Designing a minibinder against archaeal RNase P component 2

The surface covered by this binder is a helical patch where hydrophobic side chains lie among charged and polar ones, next to a basic loop near the N-terminus. It belongs to archaeal RNase P component 2, a protein subunit of the enzyme that trims precursor tRNA.

Target sequence: MASKIKKLRLRPSARDRRRYFLVRARNEDVEKAILNYVGILGFARSAYMKVNLDAGDFKLEIGNGYIIGSCLVGSLDEVRAGLALVGIRVERVSGTLRGLKEKK

Starting design, a minibinder of 93 residues: SEEEELEKEEKELEELIKEVKEEAEKYLDDKYKKIIEEALELIEKERKGGESSIYIKRLLIAILTYLKLTKKDPEYKKEFEEFKEEIERRRNQ

Computed backbone of the complex, before any changes:
Amino acid sequence: MASKIKKLRLRPSARDRRRYFLVRARNEDVEKAILNYVGILGFARSAYMKVNLDAGDFKLEIGNGYIIGSCLVGSLDEVRAGLALVGIRVERVSGTLRGLKEKK
Amino acid sequence: SEEEELEKEEKELEELIKEVKEEAEKYLDDKYKKIIEEALELIEKERKGGESSIYIKRLLIAILTYLKLTKKDPEYKKEFEEFKEEIERRRNQ
């Protein structure tokens, strides 16, 4: 795994498309889980970010204790694996924020 | 304009580099600060080599996130040692 990280050279091969996902966890715990699993270079490759929404509709639809995380599509499997190792389940995944907020 | 966006992006990168240096100075001992400085030198080499500013920013944010988590939780020393090993491996290629 480490040798593949070196060979990627931080290139933008998977930077074009993001996936947004819903998790019930604090952002610090999500970041910790991802960093523990993929390391600093893997974290940079994932481009993980918590989505900061100021609109109230986000709070109304996803519930207390939830956050929206985002990462590049090519890293989603790694991110999910790292989160799963510490018991953080990804509950929804979408290519758009609108898709996450969609009611069932 | 494009010129204004380029200036803004360069300022953001400079600010991130400054933040990384400040966090490292604040919370790491000299051994780990040297590792972060070597990582920043590698990043600057990539930047001069034409690497996308988007990827440089992501790496700086990842380093900054790591430094802030280490400050809050000493258990991240293991992750810092793995980062150090990766940097040393890249330098030997």

All structures and outcomes described here are model predictions, and none comes from an experiment.

At the start, the binder meets the target through R58, L59, A62, T65, Y66, L69 and K72 on helix 3, and Y76, F83 and E86 on helix 4. Each round makes an edit to the best design so far, called the incumbent, and compares the variant with it.

1. A62M, on binder helix 3, is computed to be strongly unfavorable. The alanine rests against target F43 and A44, whereas the methionine variant cannot be placed on the target with confidence. A likely reason is that the helices approach too closely here to admit a long side chain.

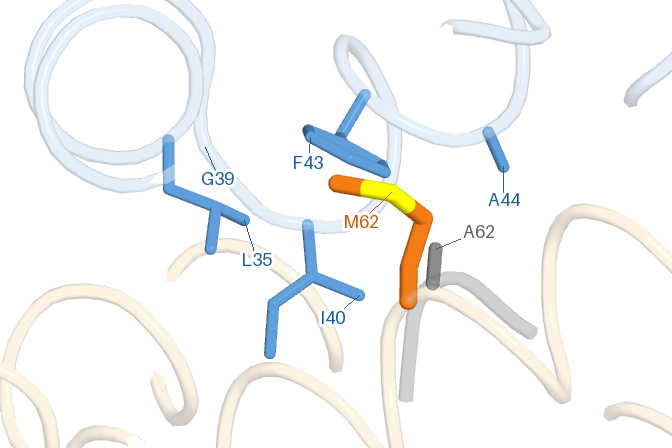
A62M laid onto the earlier design's pose, with the old side chain gray, the new one orange and target residues, including I40, F43 and A44, blue. Dashes in these pictures mark polar contacts in a single prediction; only those that persist from model to model count as bonds in the text.

2. With R58K, also on helix 3, predicted affinity falls sharply. The arginine lies against target A47, close to the like charge of target R18. Lysine keeps the positive charge, yet no reliable binding mode emerges, which suggests that charge alone is insufficient here. The starting design remains the incumbent.

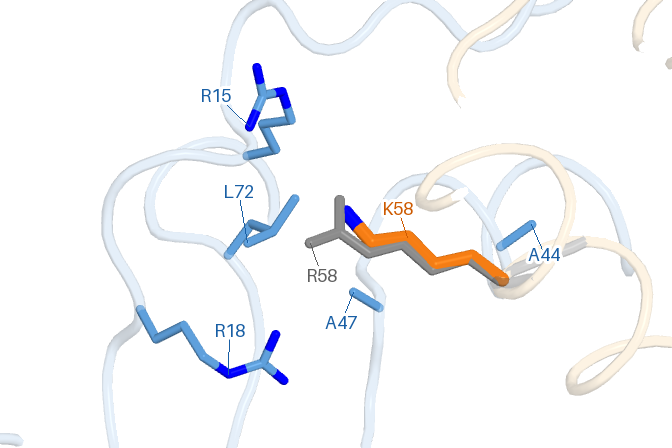
R58K laid onto the earlier design's pose, with target R15, R18, A44, A47 and L72.

3. Y66A, on helix 3, makes the modelled interaction much stronger, and the variant becomes the incumbent. Alanine retains the contact that tyrosine made with target I40. In addition, binder A62 now reaches target I40, and binder E79 meets target L35. Removing the bulky ring probably lets the surrounding residues settle closer to the target.

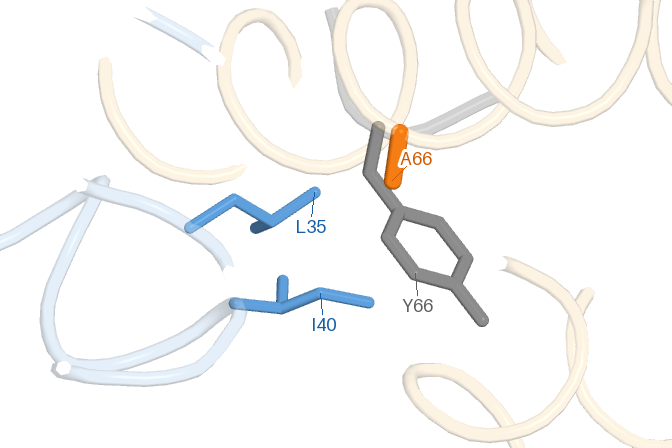
Y66A beside target L35 and I40.

4. R58M is far inferior by the score. In the incumbent, the arginine forms a salt bridge with target D16 and touches target L10, A44 and A47, though target R18 is still near. Methionine keeps only the two alanine contacts, the binder shifts, and binder Y55 loses target L10. The lost charge pair and loop packing may both contribute.

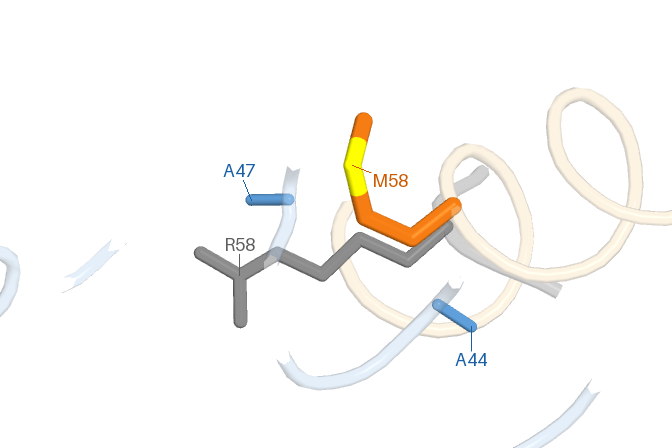
R58M with target A44 and A47, the old binder laid onto the new pose.

5. Predicted affinity rises with L69I, on helix 3, and the edit is carried forward. Leucine touches target E28 and K32. Isoleucine touches only K32 in this model, but binder D73 gains a salt bridge to that lysine. The branched isomer may seat this end of the helix in a way that helps the charges pair.

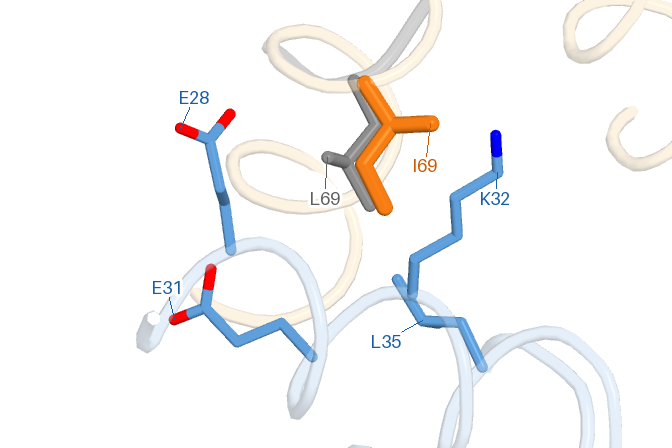
L69I among target E28, E31, K32 and L35.

6. F83P, on helix 4, is computed to be highly unfavorable. The phenylalanine covers target I40 and L41, and with proline the model finds no convincing complex. Proline removes the aromatic surface and also lacks the backbone NH needed for helical hydrogen bonding, so either packing or helix shape could be responsible.

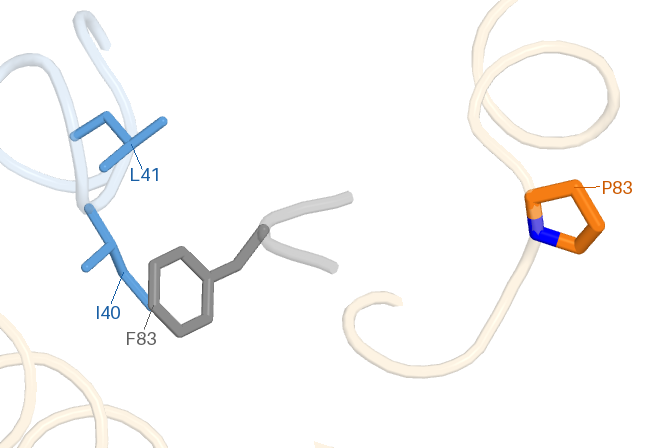
F83P laid onto the earlier design's pose, next to target I40 and L41.

7. A66Y restores the original tyrosine, and the modelled interaction gets much weaker. The ring touches target L35 as well as I40, but the binder moves and its F80 loses contact with I40. Together with round 3, this points to limited room at position 66: a residue can add a contact of its own while disturbing the wider fit.

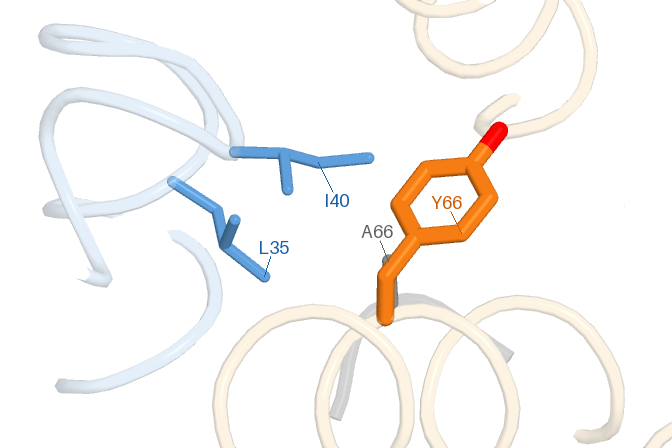
A66Y beside target L35 and I40.

8. R58E sends predicted affinity steeply down. The incumbent's arginine lies over target A44 and A47, near target R18. An acidic residue might be expected to pair with R18, but the variant has no dependable placement. Repulsion from target D16 or poorer coverage of the alanines could outweigh any such attraction.

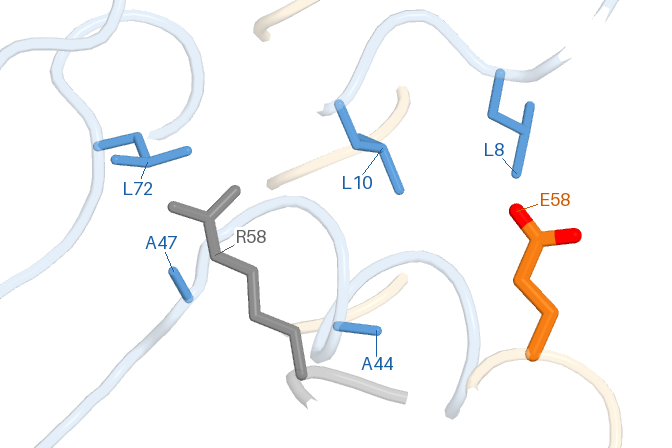
R58E laid onto the earlier design's pose, with target L8, L10, A44, A47 and L72.

9. By the score, I63W on helix 3 is far inferior. The isoleucine only grazes target I40, and the tryptophan variant fails to dock convincingly. Light contact need not mean spare room, and the large indole may crowd either the interface or the binder's own helices.

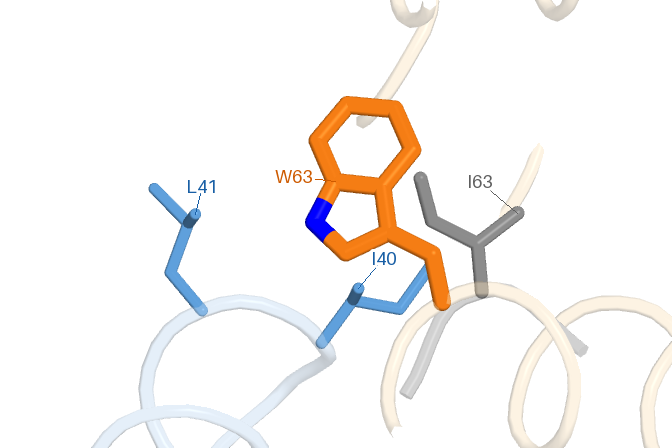
I63W laid onto the earlier design's pose, near target I40 and L41.

10. E79W, on helix 4, is computed to be favorable and joins the incumbent. Glutamate scarcely reaches target I40, whereas tryptophan spreads across target K32, L35, N36 and I40 and forms a hydrogen bond to N36. The indole seems suited to this mixed patch, offering a broad nonpolar face together with a hydrogen-bond donor.

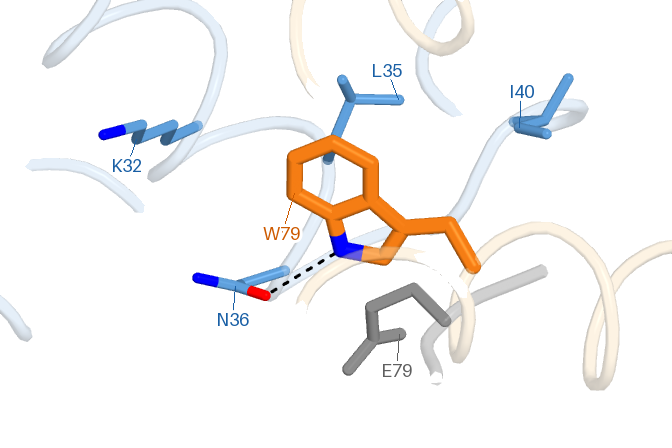
E79W with target K32, L35, N36 and I40.

11. With A62V, the modelled interaction becomes far weaker. The alanine nestles among target I40, F43 and A44, and valine leaves the binding mode uncertain. Since both a long side chain and a short branched one fare badly, the site appears to have little room beyond a methyl group.

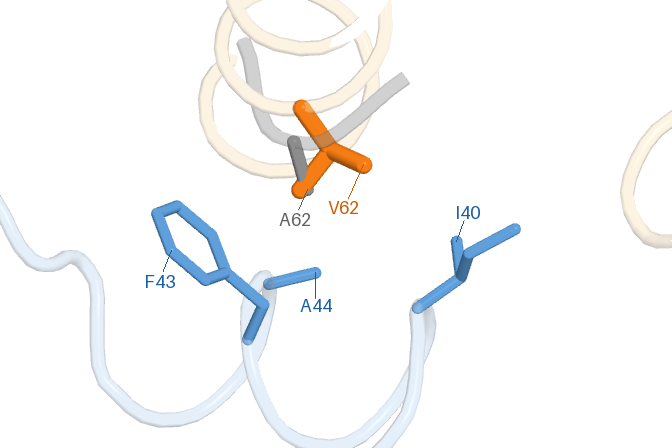
A62V facing target I40, F43 and A44.

12. Predicted affinity falls a long way with T65W, on helix 3. Threonine contacts both E31 and F43 of the target. Tryptophan keeps E31 and adds a hydrogen bond to it, but gives up F43 as the binder repositions. The new bond apparently cannot compensate for the altered packing.

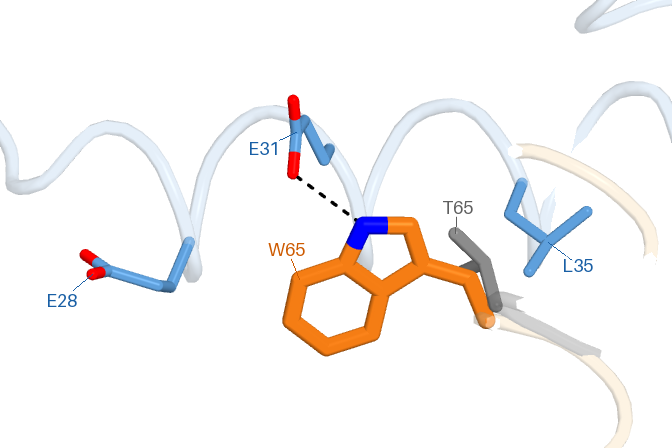
T65W with target E28, E31 and L35, the old binder laid onto the new pose.

13. G49Q, on helix 2, is computed to be about neutral, so the incumbent stays. Neither residue makes a consistent contact with the target. The binder shifts and its K78 gains a hydrogen bond to target N36, without an evident net benefit.

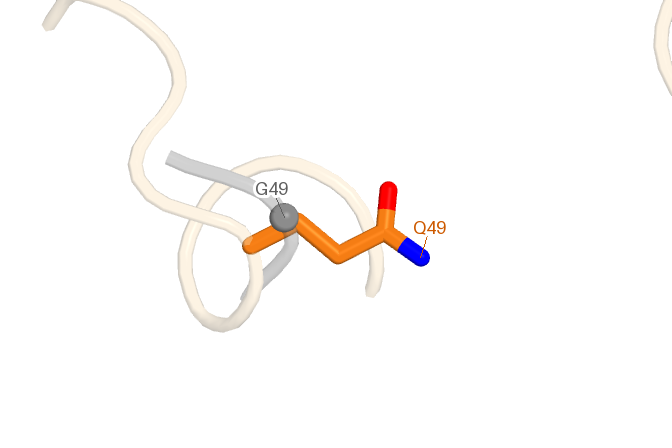
G49Q, with no target residue close enough to be drawn.

14. W79K is inferior by the score. Lysine touches target N36 and hydrogen-bonds to its backbone, but loses the tryptophan's contacts with target K32, L35 and I40. Binder T65 also trades target F43 for L35. Both residues at position 79 make a hydrogen bond, so the advantage of tryptophan probably lies in its broad packing.

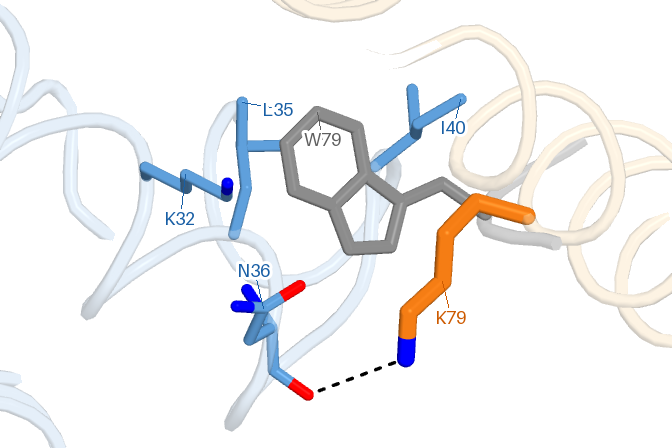
W79K with target K32, L35, N36 and I40.

15. L42M, on helix 2, leaves predicted affinity roughly unchanged and is not kept. Leucine touches target L8, while methionine finds no steady partner and the pose changes. This contact with the target's N-terminal loop appears dispensable.

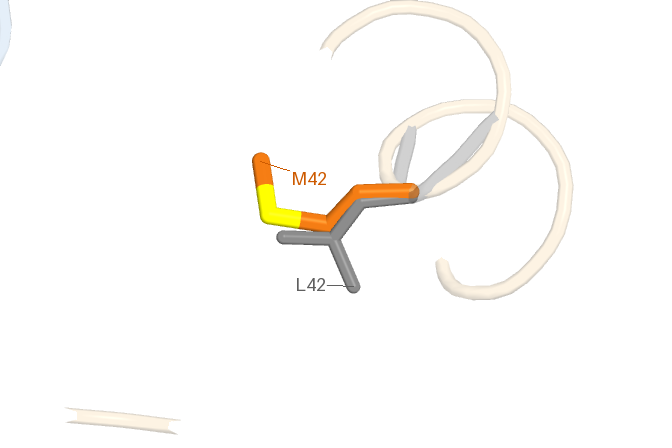
L42M, the old binder laid onto the new pose, with no target residue near enough to draw.

16. R58W is about level with the incumbent by the score, and arginine is retained. Tryptophan gives up the salt bridge to target D16, keeps target A44 and A47, and adds target M49. Positive charge is therefore not essential in the model. Extra packing may replace the salt bridge, a compensation that methionine did not supply in round 4.

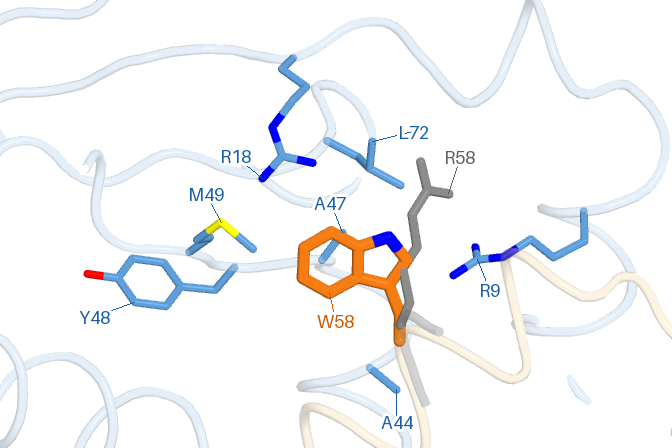
R58W among target residues including R18, A44, A47 and M49.

17. With L42F, the modelled interaction is about as strong as before, and the incumbent stands. Phenylalanine loses the contact with target L8, the binder moves, and its I69 picks up target E31. As in round 15, losing L8 carries no clear net cost.

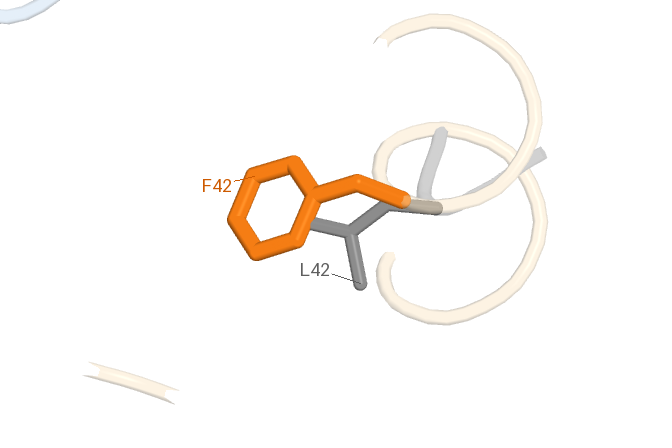
L42F, the old binder laid onto the new pose, with no target residue within drawing range.

18. L59K, on helix 3, is computed to make little difference and is not adopted. Leucine rests on target A44, whereas lysine only brushes target L41 and A44. The tolerance suggests a partly exposed position, where a charged tip can point toward solvent.

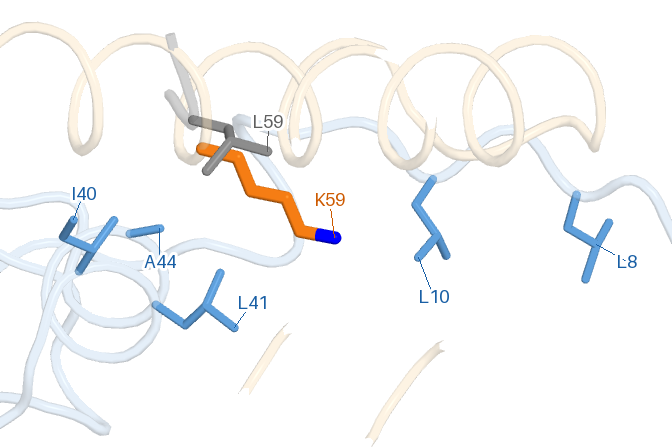
L59K with target L8, L10, I40, L41 and A44.

The best design overall is the incumbent from round 10, carrying Y66A+L69I+E79W. It is far superior to the start by the score, and its interface is predicted with confidence.

Final sequence: SEEEELEKEEKELEELIKEVKEEAEKYLDDKYKKIIEEALELIEKERKGGESSIYIKRLLIAILTALKITKKDPEYKKWFEEFKEEIERRRNQ

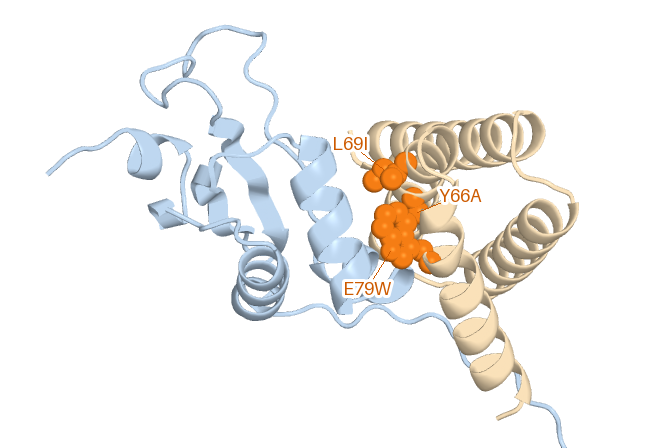
The whole final complex, with the target pale blue, the binder pale orange and the side chains that differ from the start as orange spheres.

The predictions favor a binder that meets the target's helical patch with small residues on helix 3 and larger ones on helix 4. Alanine is preferred at binder positions 62 and 66, which together face target I40, F43 and A44. At binder 65, threonine spans target E31 and F43, and at 69 isoleucine is favored over leucine beside target K32. On helix 4, tryptophan at 79 covers target K32, L35, N36 and I40, while phenylalanine at 83 covers target I40 and L41.

Binder position 58 appears to need a large side chain that covers target A44 and A47 and adds a further interaction, as arginine does with target D16 or tryptophan with target M49. Positions 42, 49 and 59 tolerate the substitutions tried. The final model also pairs binder E51 with target R9 and binder K72 with target E28, although no round tests those salt bridges. The predictions disfavor added bulk at 62, 63, 65 and 66, proline at 83, lysine in place of W79, and lysine, methionine or glutamate at 58.